# Designing a Minibinder for a DUF1993 Protein

Our target is a DUF1993 domain-containing protein from Burkholderiales.

Target sequence: MSISLYRATIPVYLRGLTVMADYIRKARAHCEANAVDPVSILTAKLAPDMLDFTAQIQRVSDTAKFAVARLTGVESPKFDDDETTFDQLRDRIANTEAFIAGILEDRFDGAQSRQITLKFRTQQTTMDAVDYLFKFALPNFYFHVTTTHDLLRAQGVEVGKMDYLGPFEMQPV

Starting minibinder: MKKPVLYIRYYDSKGLVRYYVIFKDGKDYYLIDANTGKMEKLDMNDKSYEELKELLIKAGAAVPV

The two are predicted to dock like this:
């Protein structure tokens, strides 16, 4: 039994990027409602050696588009890390969504048999596409999503677990 | 060769997010549902595409690719 790498990748990343767009919207609304300078959230960190809110959004964008590019062989668009506003970050998320949503299903043809090599300065590792997706790509993406969630919680922004999980079609019991 | 031209994201009547992309190949237009990867050809020309694009962008539901 094999999984559809398209189904495990494209709609999954789009859903997580939608969550990130919601986090940006909620952060801006919080600043407006409470007279908070946006810079205080945009530069906030959970710990001194961790990336700030702006960089977390940038890493979510990067980890999504690089994963799709590695699995499909499609060239990843280059986005500069120069955002300084909520609107610029929202635009980055939208541009990331547009790239990912534009990947045709047939770009995953042969991906199941592809070996993905990751290089880190003087070392490298190689794994098949399924191992890459579930052991590296998705955990890496969701690390930054959850860090962003927790960062907003620490700043007093009202976000909860259901915001992180995204919407579900609900029916009465 | 099909090229993406418009990314569409909106919330449906049930509150779920829907993702579509319009592709152009010569004079032909195609719609991809990015949840499933399924494609269908649209009965659309350049004029009707530009009209739809303008409406969706004004509604905040689309971004040019």
């Amino acid at each position: 039994m094999s999984i559809s790498l398209y189904r495990a990748t494209i709609p999954v990343y789009l859903r997580g990027l939608t969550v990130m767009a919601d986090y940006i919207r909620k952060a801006r609304a919080h600043c407006e409602a409470n007279a908070v300078d946006p810079v205080s959230i945009l530069t906030a960190k959970l710990a001194p050696d961790m990336l700030d809110f702006t960089a977390q959004i940038q890493r979510v964008s990067d980890t999504a588009k690089f994963a799709v590019a590695r699995l499909t062989g499609v060239e990843s668009p280059k986005f500069d890390d120069d955002e300084t506003t909520f609107d610029q970050l929202r635009d980055r998320i939208a541009n990331t969504e547009a790239f990912i949503a534009g990947i045709l299903e047939d770009r995953f043809d042969g991906a199941q048999s592809r070996q993905i090599t990751l290089k880190f300065r003087t070392q490298q590792t190689t794994m098949d596409a399924v191992d890459y997706l579930f052991k590296f790509a998705l955990p890496n993406f969701y690390f930054h999503v959850t860090t962003t969630h927790d960062l907003l919680r620490a700043q007093g922004v009202e976000v909860g677990k259901m915001d992180y999980l995204g919407p579900f079609e609900m029916q009465p019991v | 060769m099909k090229k993406p031209v418009l990314y569409i994201r909106y919330y449906d009547s049930k509150g779920l997010v829907r993702y579509y992309v319009i592709f152009k190949d010569g004079k032909d237009y195609y719609l991809i549902d990015a949840n499933t990867g399924k494609m269908e050809k649209l009965d659309m020309n350049d004029k009707s595409y530009e009209e739809l694009k303008e409406l969706l962008i004004k509604a905040g539901a689309a971004v040019p690719v």

Every structure and change in binding that we discuss comes from computation, and none has been measured.

## 1. V17P

We begin with V17P, for which predicted binding to the target is higher. The valine, on the binder's second strand, rests against target T18. Proline keeps that contact and also reaches target P167, so its compact ring may fit this spot better. Elsewhere, binder Y11 settles against T18, while binder G37 loses a backbone hydrogen bond to target Y6. This candidate becomes our working design.

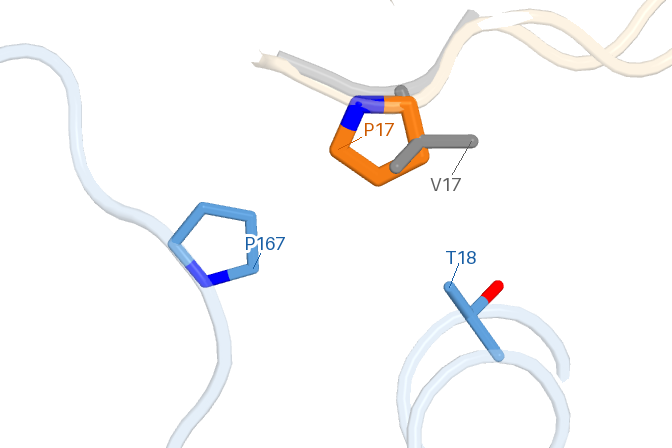
V17P beside target T18 and P167, with the old side chain in gray, the new one in orange and the target's residues in blue. Only one of the repeated predictions is pictured each time, with dashes for its possible hydrogen bonds; the text follows the consensus of the predictions, so the two can differ.

## 2. R9F and G37E

After R9F and G37E, the binder is predicted to hold on far more loosely than the working design does. Binder R9, on the first strand, forms a salt bridge with target E97, and G37, on the fourth, only grazes target Y6 and E105. The candidate cannot be placed reliably on the target. Phenylalanine cannot make the salt bridge, and glutamate might repel E105, but we cannot separate the two effects. We keep neither.

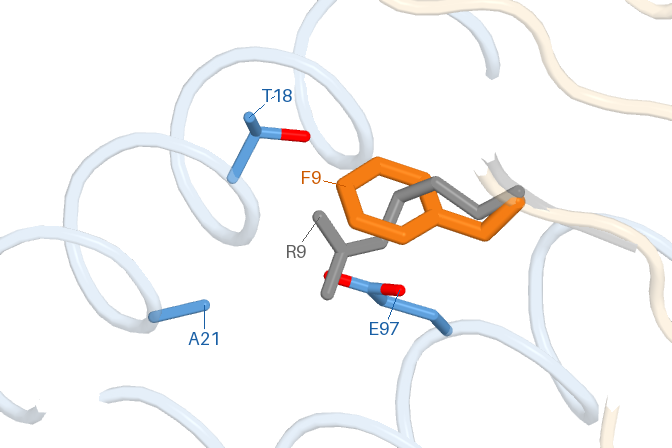
R9F, laid onto the earlier design's pose, with target T18, A21 and E97.

## 3. R9Q and F23Y

Computationally, the binder carrying R9Q and F23Y binds comparably to the working design. Glutamine gives up the salt bridge and merely brushes target T18, R90 and E97. On the second strand, tyrosine keeps the phenylalanine's contacts with target G102 and L104 and adds a hydrogen bond to the G102 backbone. Binder M39 also meets L104, while binder Y11 loses a hydrogen bond to target D22. Gains and losses may be cancelling, and the working design stands.

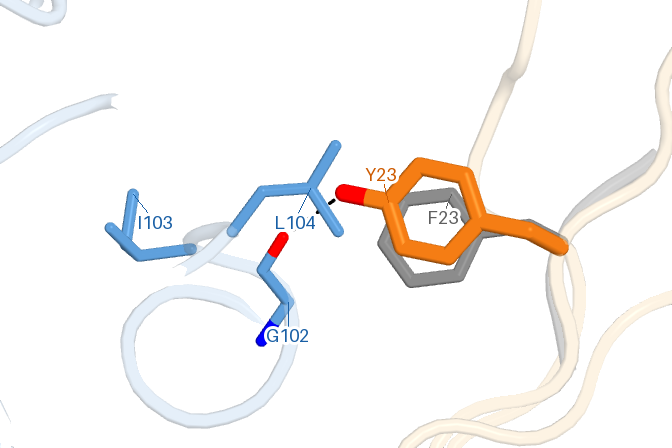
F23Y with target G102, I103 and L104.

## 4. K14E and L16G

For K14E with L16G, predicted binding is much lower. Binder K14, in a loop, forms a salt bridge with target E169, and L16, on the second strand, lies against target P167, F168 and E169. With both changed, no dependable pose emerges. One mutation puts like charges together and the other removes a hydrophobic side chain, so either could be responsible. Both are dropped.

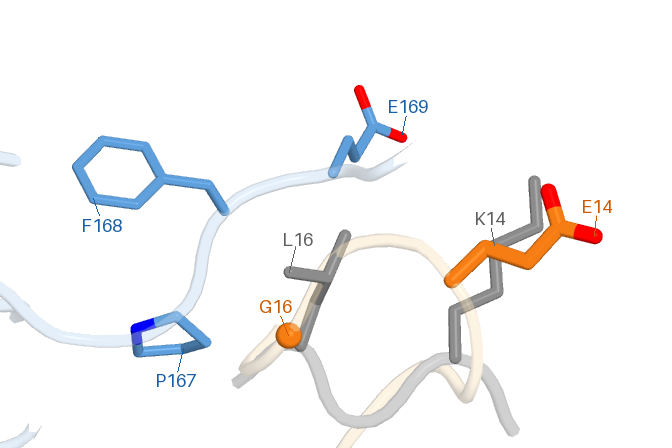
L16G and K14E with target P167, F168 and E169.

## 5. L16R

After L16R, the binder's predicted grip is far looser than the working design's. Arginine makes a salt bridge with target E169 but gives up the leucine's contacts with P167 and F168. Binder K14 also stops nestling against E169, though G37 regains its hydrogen bond to target Y6. A new charge pair seems a poor exchange for covering two nonpolar residues, and we keep the leucine.

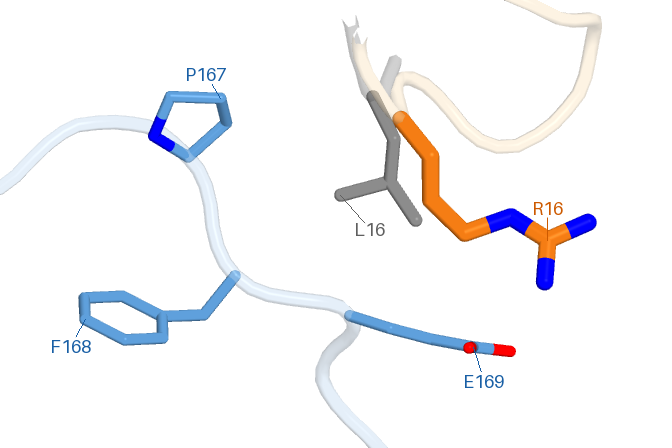
L16R with target P167, F168 and E169.

## 6. L16E

Computationally, the binder carrying L16E compares very unfavorably with the working design. Where leucine sits snugly, glutamate only skims target R15, P167, F168 and E169. Binder G37 gains backbone hydrogen bonds and I32 reaches target G102, but binder R9, Y11 and F23 each lose a contact. Since both charges fare badly at position 16, we can infer that this target loop prefers a hydrophobic partner. Leucine stays.

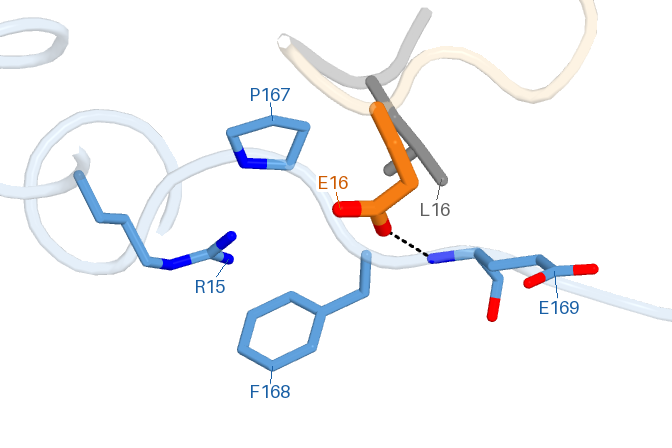
L16E with target R15, P167, F168 and E169.

## 7. Y19E

For Y19E, predicted binding falls sharply. This second-strand tyrosine leans on target L14 and hydrogen bonds to both the L14 backbone and target T18. With glutamate, the binder's position becomes uncertain. A shorter, charged side chain probably cannot replace a ring that covers a leucine while presenting a hydroxyl. We retain Y19.

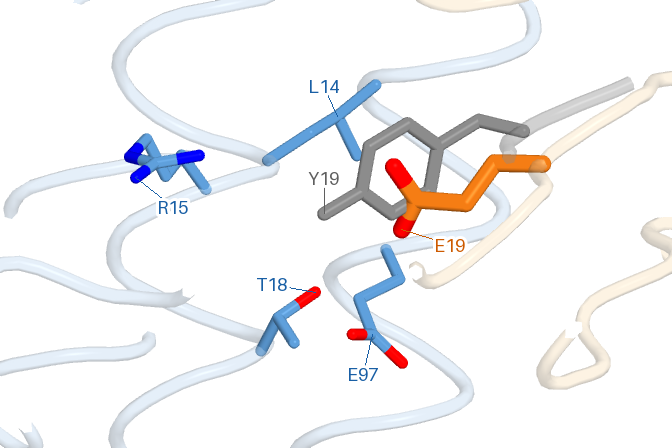
Y19E with target L14, R15, T18 and E97.

## 8. Y11R

After Y11R, the binder is expected to hold on about as tightly as the working design does. The first-strand tyrosine touches target T18 and hydrogen bonds to D22. Arginine trades both for a salt bridge with D22, and binder R9 loses its close fit against target E97. Either way of engaging the aspartate seems acceptable, and we stay with tyrosine.

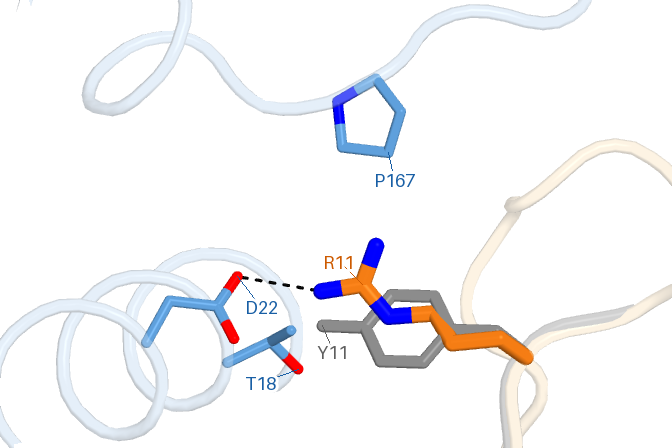
Y11R with target T18, D22 and P167.

## 9. N35E and G37A

Computationally, the binder carrying N35E and G37A compares favorably with the working design. Binder N35, in a loop, makes a backbone hydrogen bond to target R7, whereas glutamate only lightly meets target Y6 and P11. Alanine at 37 turns the glycine's glancing contact with target Y6 and E105 into real packing. Meanwhile, binder Y19 loses its hydrogen bond to the target L14 backbone. The added methyl group is a plausible source of the gain, but neither mutation is tested alone. Both enter the working design.

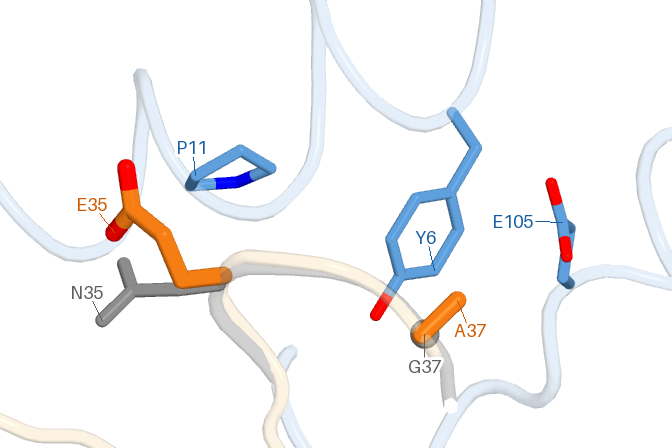
G37A and N35E with target Y6, P11 and E105.

## 10. A34L

For A34L, predicted binding is far lower. This loop alanine sits against target A101, and its backbone hydrogen bonds to target Y6. With leucine, there is no trustworthy placement of the binder. The backbone comes close to the target here, which likely leaves too little room for a branched side chain. We keep the alanine.

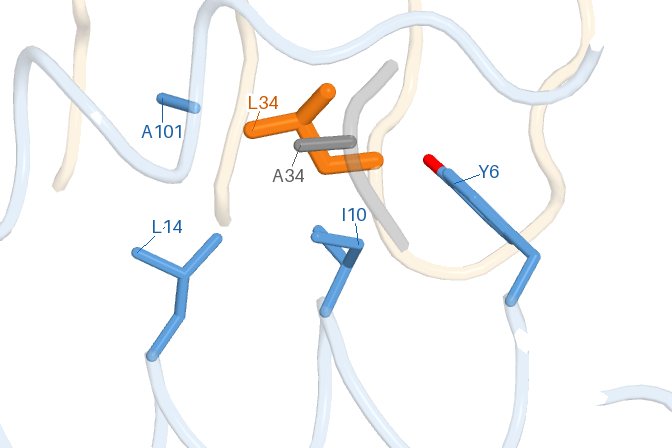
A34L with target Y6, I10, L14 and A101.

## 11. A37Y

After A37Y, the binder is predicted to hold on much more loosely than the working design does. Tyrosine touches target Y6 and E105, just as alanine does, so the contacts do not explain the drop. The ring may simply be too bulky for this position. Alanine remains.

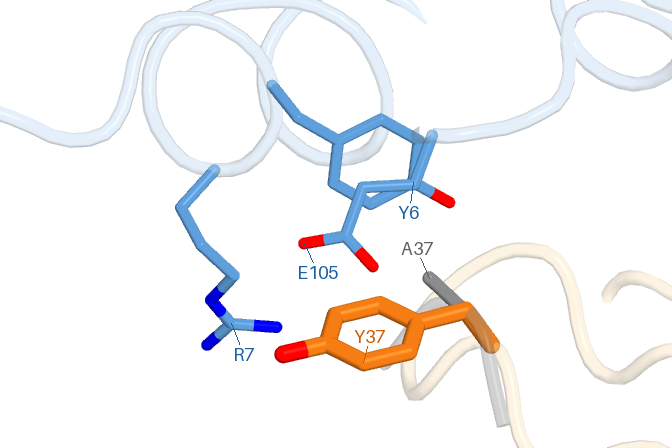
A37Y with target Y6, R7 and E105.

## 12. R9E

Computationally, the binder carrying R9E binds far less well than the working design. The arginine's salt bridge partner, target E97, would now face another negative charge, and the candidate finds no convincing pose. Recall that glutamine here, alongside F23Y, is tolerated. That suggests repulsion costs more than losing the salt bridge alone. We keep R9.

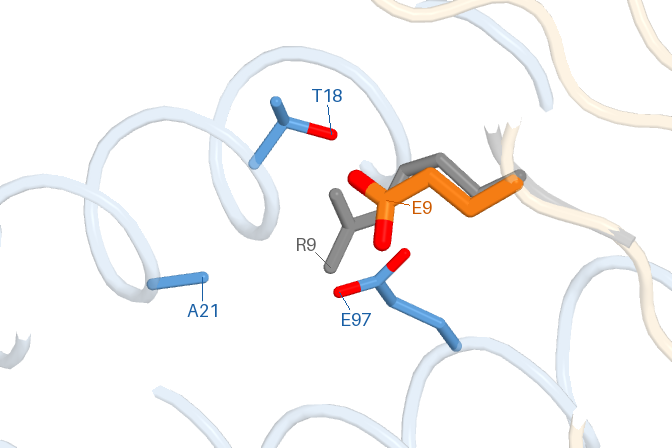
R9E, laid onto the earlier design's pose, with target T18, A21 and E97.

## 13. Y19R

For Y19R, predicted binding drops steeply. Arginine preserves the contact with target L14 and the hydrogen bond to T18, so the local contacts offer no explanation. The losses appear elsewhere: binder Y7 loses its hydrogen bond to target E97, R9 its salt bridge to the same residue, and K14 its close contact with target E169. Perhaps the tyrosine ring helps seat the whole sheet. It stays in place.

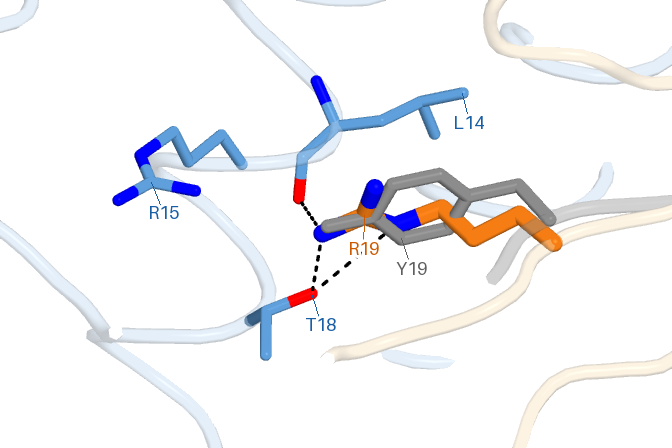
Y19R with target L14, R15 and T18.

## 14. Y19L and E35R

After Y19L and E35R, the predicted hold on the target is much weaker than the working design's. Leucine still meets target L14 but cannot hydrogen bond to T18. Arginine at 35, like the glutamate, hardly reaches target P11. Binder Y7 again loses its hydrogen bond to target E97, and K14 lets go of E169. This fits a need for tyrosine at 19, although E35R could contribute. Neither is carried forward.

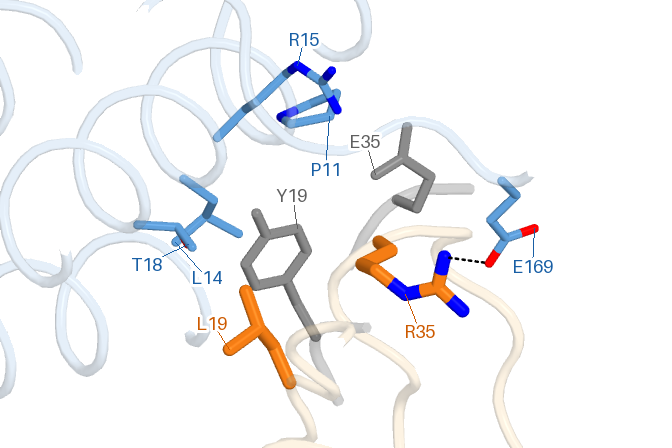
Y19L and E35R with target P11, L14, R15, T18 and E169.

## 15. I32K

Computationally, the binder carrying I32K binds better than the working design. By now the isoleucine, on the third strand, makes only faint contact with target L104. Lysine hydrogen bonds to target Y6 and to the backbone of A101 and I103. Here a target helix ends, and helix ends often expose carbonyl oxygens that welcome a positive hydrogen bond donor. That likely explains the gain, and K32 joins the working design.

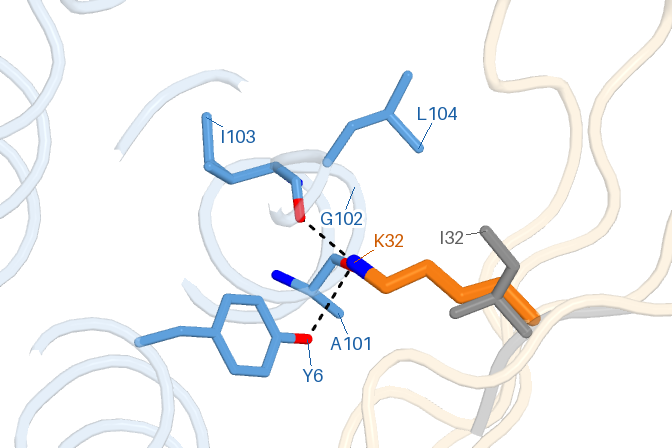
I32K with target Y6, A101, G102, I103 and L104.

## 16. E35T

For E35T, predicted binding is steady. Threonine rests against target P11, which the glutamate scarcely touches, and binder Y19 recovers its hydrogen bond to the target L14 backbone. These additions bring no clear benefit, suggesting that the side chain at 35 contributes little. We keep the glutamate.

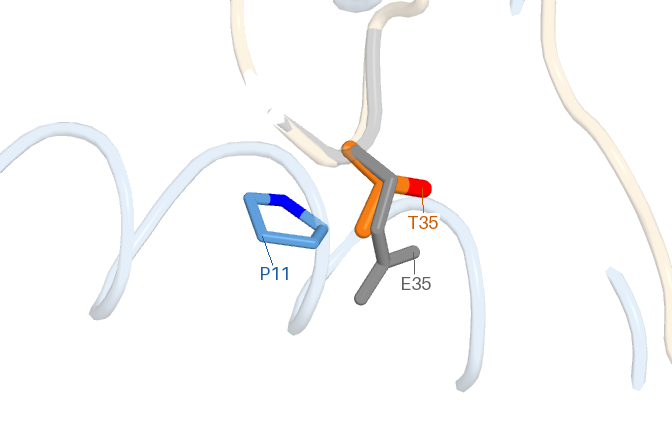
E35T with target P11.

## 17. A37T

After A37T, the binder is expected to hold on about as tightly as before. Threonine contacts target Y6 and E105, as alanine does. Binder P4, R9 and K32 pick up contacts with target G102, T18 and L104 respectively, while K32 loses its hydrogen bond to the A101 backbone. Position 37 appears to have room for a modest side chain, though not for tyrosine. The working design keeps A37.

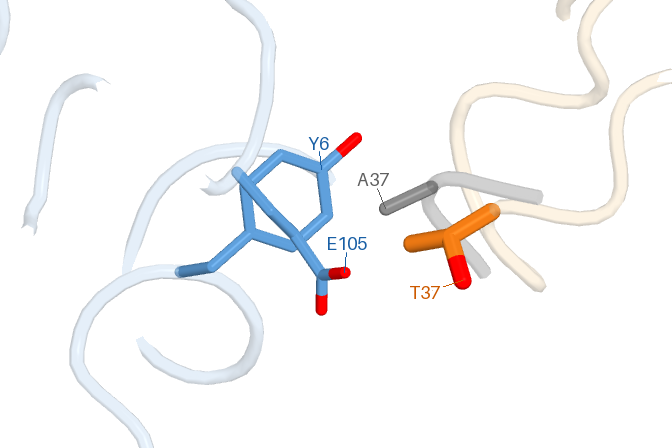
A37T with target Y6 and E105.

## 18. Y7K and A37Y

Computationally, the binder carrying Y7K and A37Y compares very poorly with the working design. Binder Y7, on the first strand, lies across target E97, A98 and A101 and hydrogen bonds to E97, while A37 sits against target Y6 and E105. The candidate has no reliable pose. Lysine probably covers the two target alanines less well than a ring does, but A37Y is already very damaging alone, so we cannot tell what Y7K costs. We keep neither.

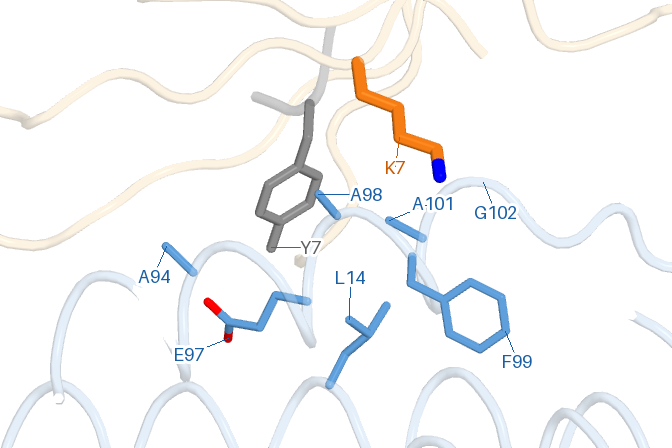
Y7K with target L14, A94, E97, A98, F99, A101 and G102.

## What this target wants

The best design is candidate 15, carrying V17P, I32K, N35E and G37A. It is predicted to bind far better than the starting design, and its modelled interface is a confident one.

Final sequence: MKKPVLYIRYYDSKGLPRYYVIFKDGKDYYLKDAETAKMEKLDMNDKSYEELKELLIKAGAAVPV

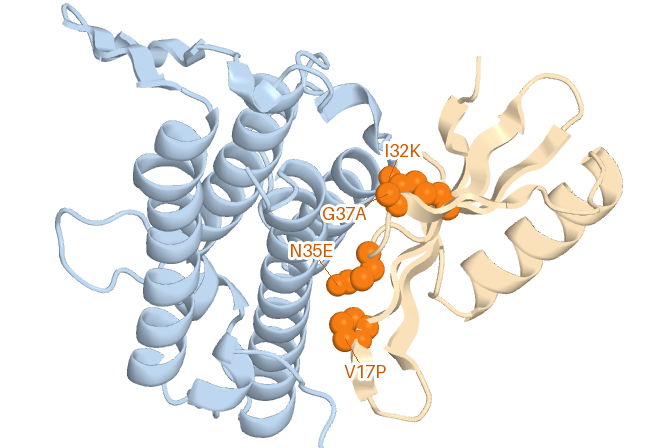
The final complex, with the target in pale blue, the binder in pale orange and the side chains that differ from the start as orange spheres.

The predictions favor a sheet that covers the target's nonpolar patches. That means a hydrophobic leucine at binder position 16 and proline at 17, both against the target loop around P167, and tyrosine at 19 against target L14 and T18. Binder Y7, V21 and F23 cover the target stretch from E97 to L104, although none is tested alone.

Around these, the predictions favor polar groups with well-matched partners: lysine at binder position 32 for target Y6 and the nearby backbone, and tyrosine or arginine at 11 for target D22. Binder R9 and K14 pair with target E97 and E169, though the first salt bridge may be dispensable.

Near target Y6, small side chains fare best, with alanine at binder position 34 and alanine or threonine at 37, while 35 accepts glutamate or threonine. What the predictions warn against is bulk at 34 or 37, charge at 16 or 19, and a negative residue at 9 facing target E97.